# Mutating a minibinder against a DUF4440 domain-containing protein

The target is a DUF4440 domain-containing protein from Actinomycetes.

Target sequence: MSEPEARAEVERQHRVLEGWLSGSLPRTAFGEFADAHEPEFTLVGADGVVLGREELLAAVERGYGAAPDLRIAVSEVRLVAEAGPVLVVTFLERHEGAGGRARRATAVLVRAPGGGLRWRHLQETWVAGQRWNTA

Starting binder sequence: MKTPEERLKEYALGMIKAIEKQGDFLVEATGDPEIKKLLAKEMKKYAFIDVKAELTDEEFEKEKDRALREVAEENGLDLEEVKKLFEE

Computed backbone of the complex, before any changes:
Amino acid sequence: MSEPEARAEVERQHRVLEGWLSGSLPRTAFGEFADAHEPEFTLVGADGVVLGREELLAAVERGYGAAPDLRIAVSEVRLVAEAGPVLVVTFLERHEGAGGRARRATAVLVRAPGGGLRWRHLQETWVAGQRWNTA
Amino acid sequence: MKTPEERLKEYALGMIKAIEKQGDFLVEATGDPEIKKLLAKEMKKYAFIDVKAELTDEEFEKEKDRALREVAEENGLDLEEVKKLFEE
């Protein structure tokens, strides 16, 4: 039963991201976000831009505390495929307090030999009919 | 603000790049050469939701065909292989 485990990791990662971007976590906690990403991690952002791990981490690090009112809500987590150590999951990601944006996401998570799930890939797409104005 | 046509093309290219970058790892880790198609299917399922909401079905299919052709030409890719990634 891997779906609860995948849900827990998706939720953990977004709680850490929320704490980082809102500034509620100390700067020394960056590793809680950064260390979950495989060296070969890729992101396809909602605008189609592809980032590797280091590019993502640099952007997130620069964003510390930039959105003090940000809340990130994750819902509709579904395990859509599992093969060997690989899990493909989908979920809805809503950012509140930062312009109210929602994204549908597909992620590839990989089981680590010592336990836990690490992020190998993430793709985000704006939710139809819920794209809100952005500054 | 990007048009739905521009976003469709960017989403297609981003998906192709992600599948190319992740493909060998996915095949090796799973032992399943069809895993690329599975990932593409799941990514495609949601990737065009916002564009489909802005176009008619006929407009969407026309613009998808154009975007795949342009992406293949601009990036030196085999059009028939690109099309296979995006088949329903």

The structures and binding effects described here may be plausible, but all are computed and none is measured.

## The edges of the interface

The first variant is D50Q, in the binder's second helix, where the aspartate only grazes target T125 and W126. This binder is predicted to bind about as avidly as the starting design, which remains the template, the best design so far and the basis for the next variant. Glutamine does lie against W126, but that extra contact apparently adds little.

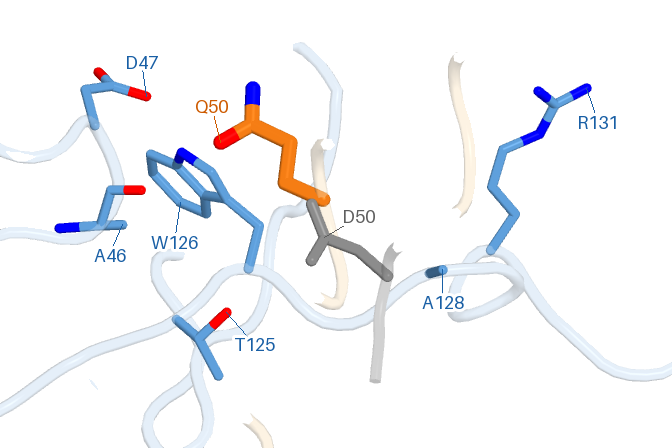
D50Q near target T125, W126 and A128, with the old side chain in gray, the new one in orange and target residues in blue. These views use one predicted model apiece and draw its polar contacts as dashes; the text follows the consensus of the predictions, so the two can differ.

T30L replaces a first-helix threonine that rests on target A83 and V86. The variant is expected to bind more weakly than the template. It cannot be placed on the target with confidence, so I can only infer that leucine, though suitably hydrophobic, is too long for this spot.

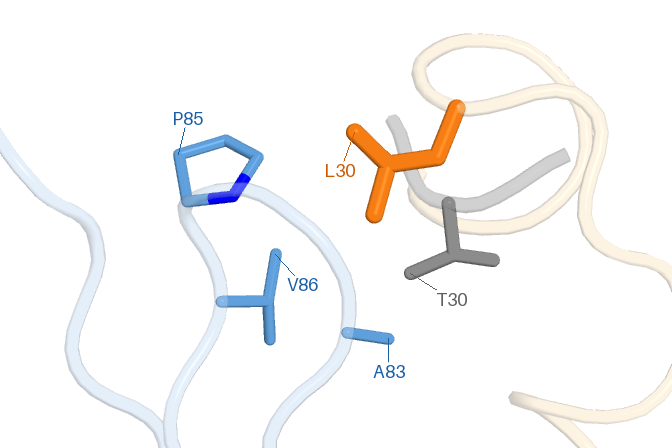
T30L beside target A83, P85 and V86.

K17L changes a first-helix lysine with no consistent target contact. Predicted affinity is roughly maintained, and the template keeps its lysine. The leucine just brushes target V50. Elsewhere, binder Y46 gains a backbone hydrogen bond to target T125, while binder Q22 and M43 lose those to target E40 and Q123, so the changes may cancel.

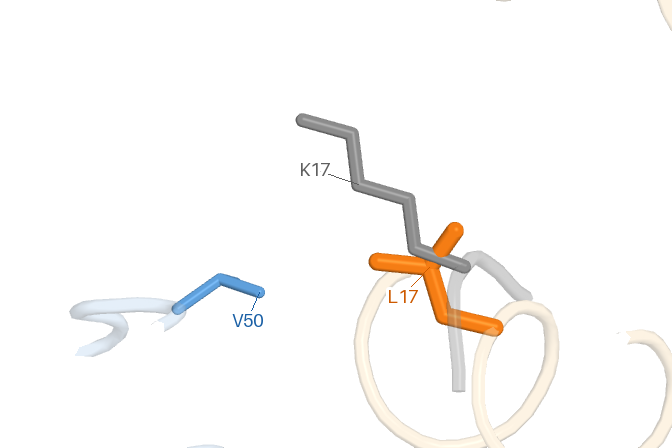
K17L and target V50.

## Around target Q123

M15E puts a carboxylate in the first helix, where methionine lightly touches target Q123. Relative to the template, it is expected to make a poorer binder. No reliable binding mode emerges. A charge partly shielded from water, with no obvious partner, is a possible cause.

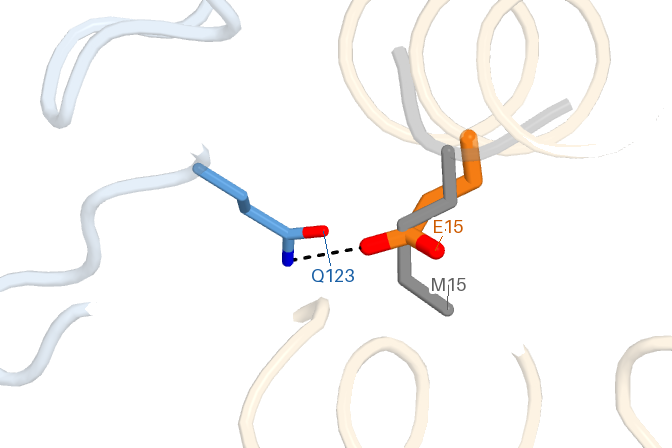
M15E and target Q123.

A47K alters a second-helix alanine that also makes marginal contact with target Q123. It yields a binder predicted to grip less firmly than the template. Its placement is again uncertain, but a long, charged side chain may be hard to accommodate where a methyl group sat.

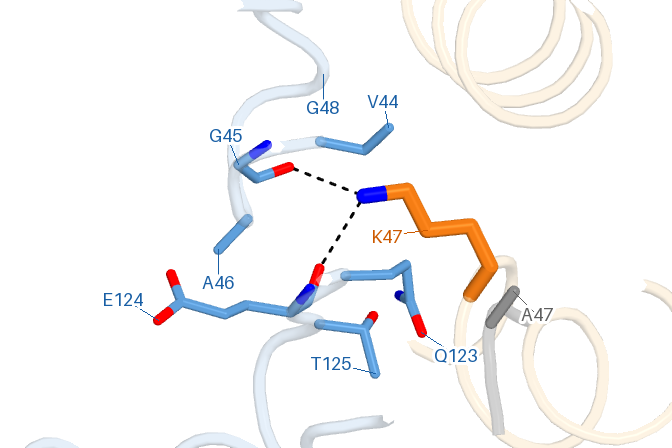
A47K near target V44, A46, Q123 and T125.

## The face around target V86 and R120

F25W enlarges a first-helix ring that lies against target V110 and R120. Under this mutation, modelled binding is better, and the variant becomes the template. Tryptophan keeps both contacts and reaches target V86, while binder L39 now meets target V108. The broader indole probably covers more of the surface formed by the valines and the arginine's long side chain.

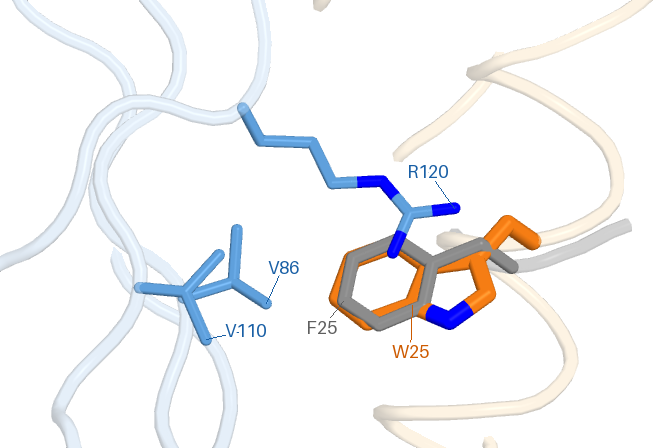
F25W with target V86, V110 and R120.

E42D shortens a second-helix glutamate that leans on target V80. The binder is expected to bind far less avidly than the template. There is no trustworthy pose to inspect, but since the charge is unchanged, geometry is the likely issue. Aspartate has less hydrocarbon to offer the valine, holds its carboxylate closer to the backbone and is a poorer helix former.

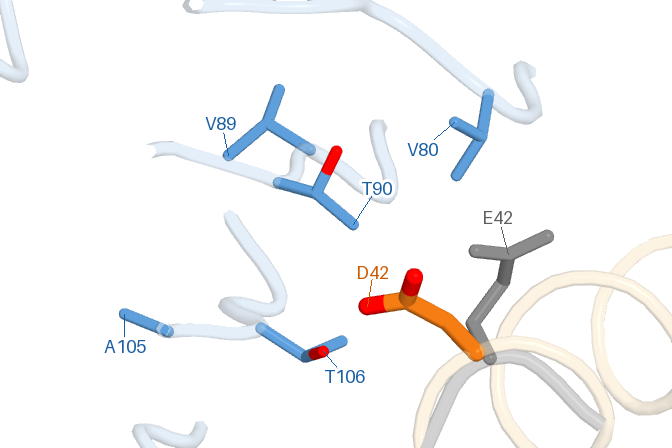
E42D near target V80, T90 and T106, with the variant laid onto the earlier design's pose.

Q22D changes a well-connected first-helix residue. The glutamine hydrogen-bonds to the backbone of target E40 and R120 and to the side chains of T42 and R120, and rests against R120 and H121. The variant is predicted to show much weaker binding than the template. Its position on the target is unresolved. Aspartate is shorter and cannot donate hydrogen bonds through its side chain, so it probably cannot sustain this network, even with an arginine nearby.

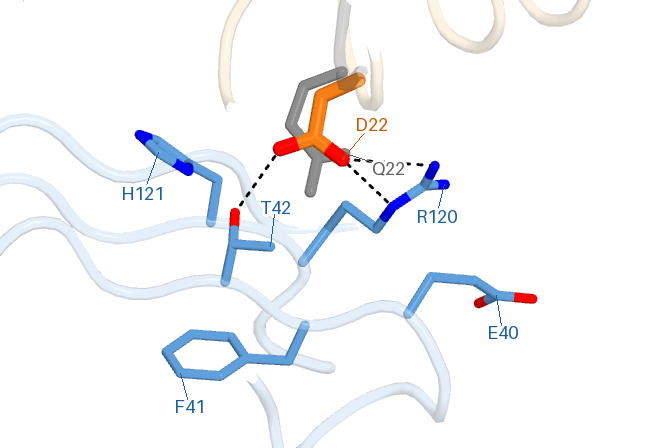
Q22D among target E40, T42, R120 and H121.

A29E/A40F replaces an alanine in each of the first two helices, neither in steady contact with the target. Computed affinity increases greatly, and both mutations enter the template. E29 settles against target P85, F40 finds no consistent partner, and binder Y11 loses contact with target A46. These contacts hardly explain so large a gain, and I cannot assign it to either mutation.

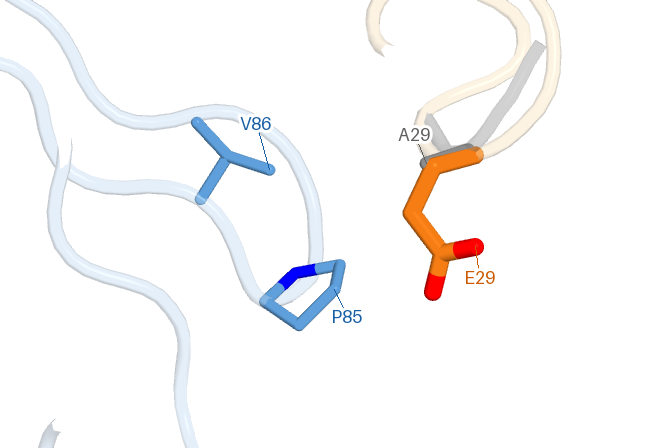
A29E beside target P85 and V86.

## Between target V44 and T125

K2Y/Y11W changes two residues near the binder's N-terminus. K2 hydrogen-bonds to the backbone of target D47. Y11, in the first helix, contacts target V44, G48 and Q123 through T125, with hydrogen bonds to Q123 and the E124 backbone. Relative to the template, the pair is predicted to make a much poorer binder. Y2 has no stable contact, and W11 lies against target A46 and G48, bonding to the A46 backbone. Losing the D47 bond, the contacts along Q123 to T125, or both could be responsible.

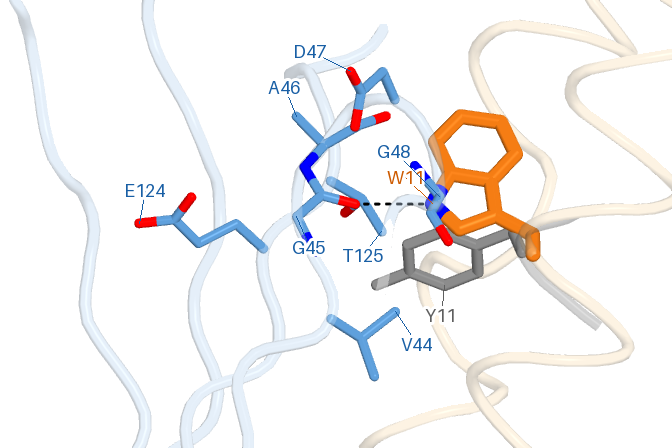
Y11W among target V44, A46, G48, E124 and T125.

Y11H/Q22L alters the same tyrosine along with the glutamine that bonds to target E40, T42 and R120. It yields a binder expected to grip less firmly than the template. H11 retains only target G48, and L22 still rests on R120 and H121 but makes no hydrogen bonds. New contacts elsewhere, such as binder M43 with target T106, apparently do not compensate, though the cost of each mutation is unknown.

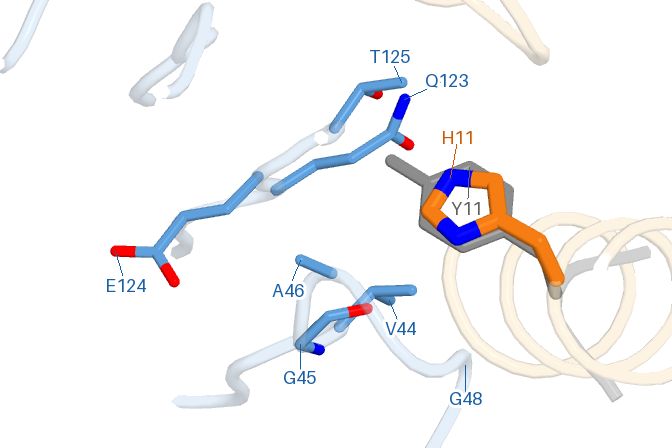
Y11H near target V44, G48, Q123 and T125.

A47W puts a large ring on an alanine that has no steady target contact in this template. Modelled binding is worse. The tryptophan merely skims target T125, while binder Y11 trades target V44 and Q123 for A46 and D47. Taken with A47K, this suggests that long or bulky side chains suit position 47 poorly, perhaps because they crowd the tyrosine.

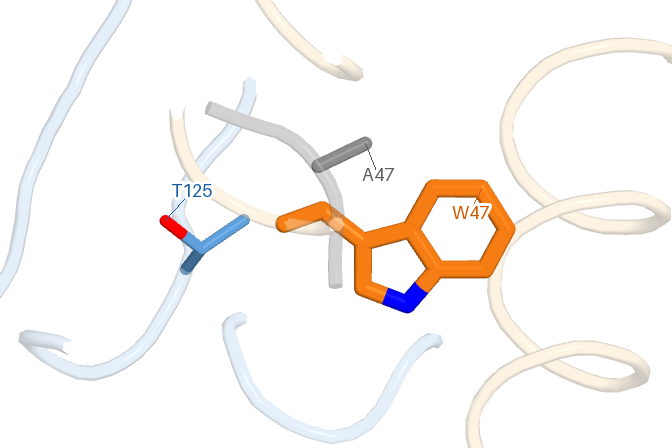
A47W and target T125.

M15G removes the side chain that lightly touches target V44 and Q123. The binder is predicted to bind more avidly than the template, and it takes over that role. Glycine makes no steady contact itself, but the pose shifts. Binder Y11 leaves target V44 and Q123 and hydrogen-bonds to the W126 backbone, while binder L38 and L39 gain target V80 and H121. Glycine usually destabilizes a helix, so I suspect the benefit is room for the binder to reseat, which glutamate would not have provided.

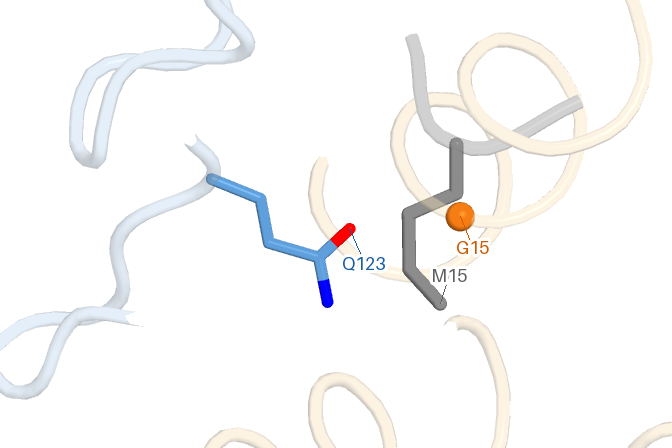
M15G and target Q123.

## From target V80 to H121

A18G/E29W changes two first-helix residues: A18 grazes target V44, H121 and Q123, and E29 lies against target P85 and V86. The variant is expected to bind much more weakly than the template. No dependable pose is found. Another glycine so near G15 may loosen the helix, or tryptophan may be too large beside P85, and this variant cannot separate the two.

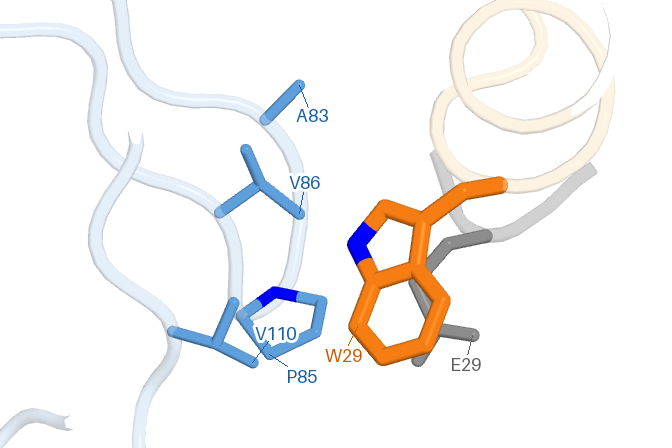
E29W near target A83, P85, V86 and V110, with the variant laid onto the earlier design's pose.

E29A/L38I takes that glutamate off target P85 and V86 and changes a second-helix leucine that contacts target V80, A81 and V88. Predicted affinity is about maintained, and the template stays as it is. A29 only brushes its neighbors, and I38 keeps just A81, so some contact here seems dispensable. The glutamate may therefore not account for the A29E/A40F gain, although L38I could be masking its loss.

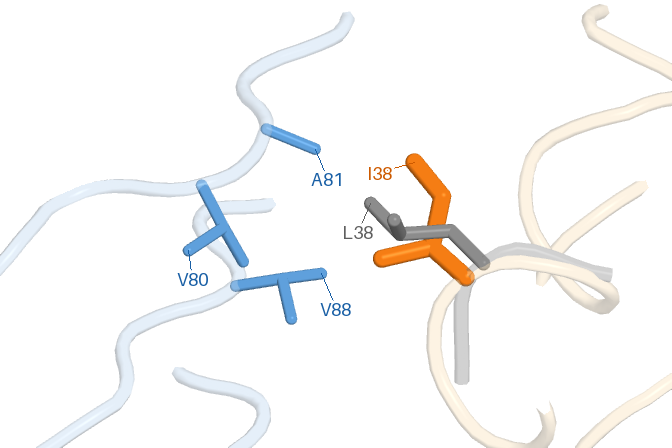
L38I with target V80, A81 and V88.

## Position 50 and target W126

D50P/A53Q changes two peripheral second-helix residues, with D50 just reaching target W126 and A128, and A53 just reaching A128. Relative to the template, the pair is expected to make a far poorer binder. P50 rests on W126 and Q53 skims target A128 through Q130. However, binder M1 loses target W132, binder K21 loses target T42, and binder Y11 loses its bond to the W126 backbone. Proline lacks the backbone NH that a helix relies on, making it the natural suspect, but its effect is not isolated.

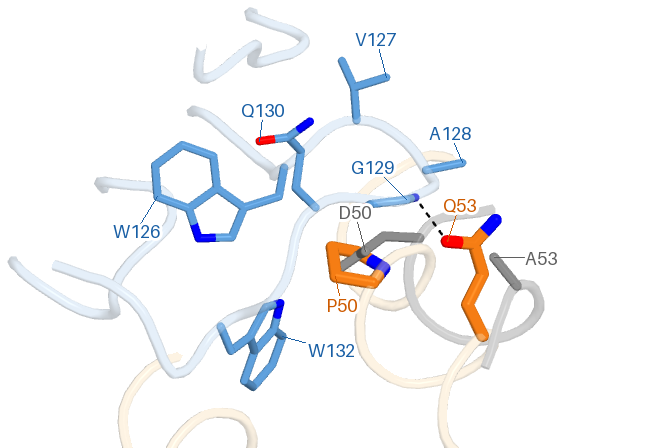
D50P/A53Q near target W126, A128, G129 and Q130.

Q22L/D50N replaces the glutamine bonded to target E40, T42 and R120, and the aspartate that grazes target W126 and A128. It yields a binder predicted to grip far less firmly than the template. L22 keeps its contacts with R120 and H121 without the hydrogen bonds, and N50 lies against W126. Binder M1 again loses target W132, and binder Y11 loses target T125 and its W126 bond. Since an amide was tolerated at position 50 in an earlier template, Q22L is the likelier cause, though N50 may contribute.

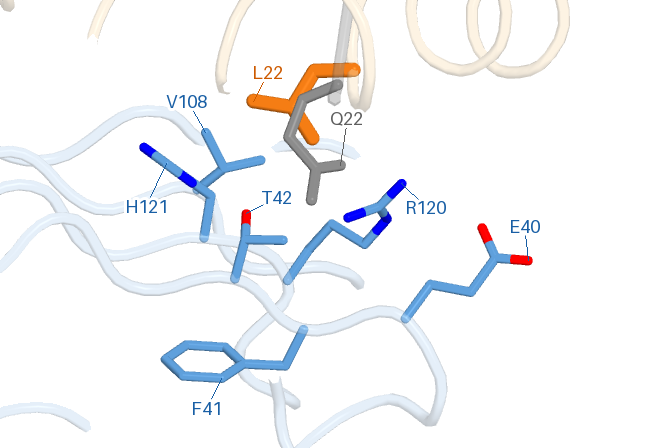
Q22L among target E40, T42, R120 and H121.

## What this target wants from a binder

The best design carries M15G/F25W/A29E/A40F. It is predicted to bind far better than the starting design, with a confidently modelled interface.

Final binder sequence: MKTPEERLKEYALGGIKAIEKQGDWLVEETGDPEIKKLLFKEMKKYAFIDVKAELTDEEFEKEKDRALREVAEENGLDLEEVKKLFEE

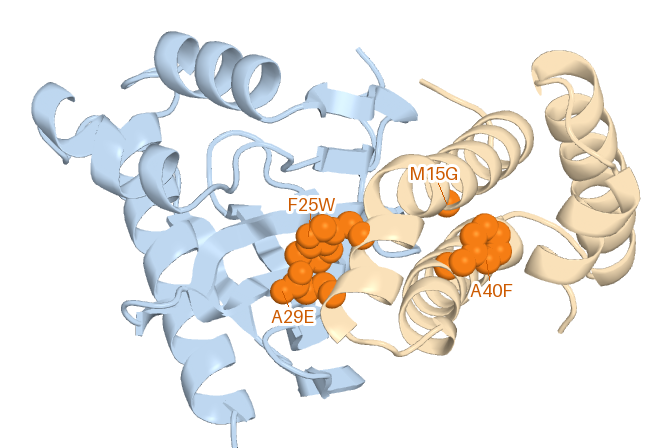
The final complex, with the target in pale blue, the binder in pale orange and the side chains that differ from the start as orange spheres.

The predictions favor a binder that combines broad hydrophobic coverage with well-placed hydrogen bonds. In the first helix, that means glutamine at 22 to bond with target E40, T42 and R120, a large aromatic at 25 across target V86, V110 and R120, and a compact residue such as threonine at 30 against target A83 and V86. Binder Y11, at target T125 and W126, and K2, at target D47, are worth keeping, though neither was changed alone.

In the second helix, aliphatic I35, L38 and L39 cover target V80, A81, V88 and V108, while M43 and Y46 meet target Q123, R104 and T125. Most of these were never varied. Position 42 favors the full length of glutamate against target V80. Small residues are preferred at binder positions 15 and 47, and E29 and F40 are supported only as a pair.

The predictions argue against aspartate at 22 or 42, glutamate at 15, leucine at 30, and lysine or tryptophan at 47. Leucine at 22, glycine at 18, tryptophan at 29 and proline at 50 are also suspect, though each appeared only alongside another mutation. Extra peripheral contact, as with K17L or D50Q, brings no predicted gain on its own.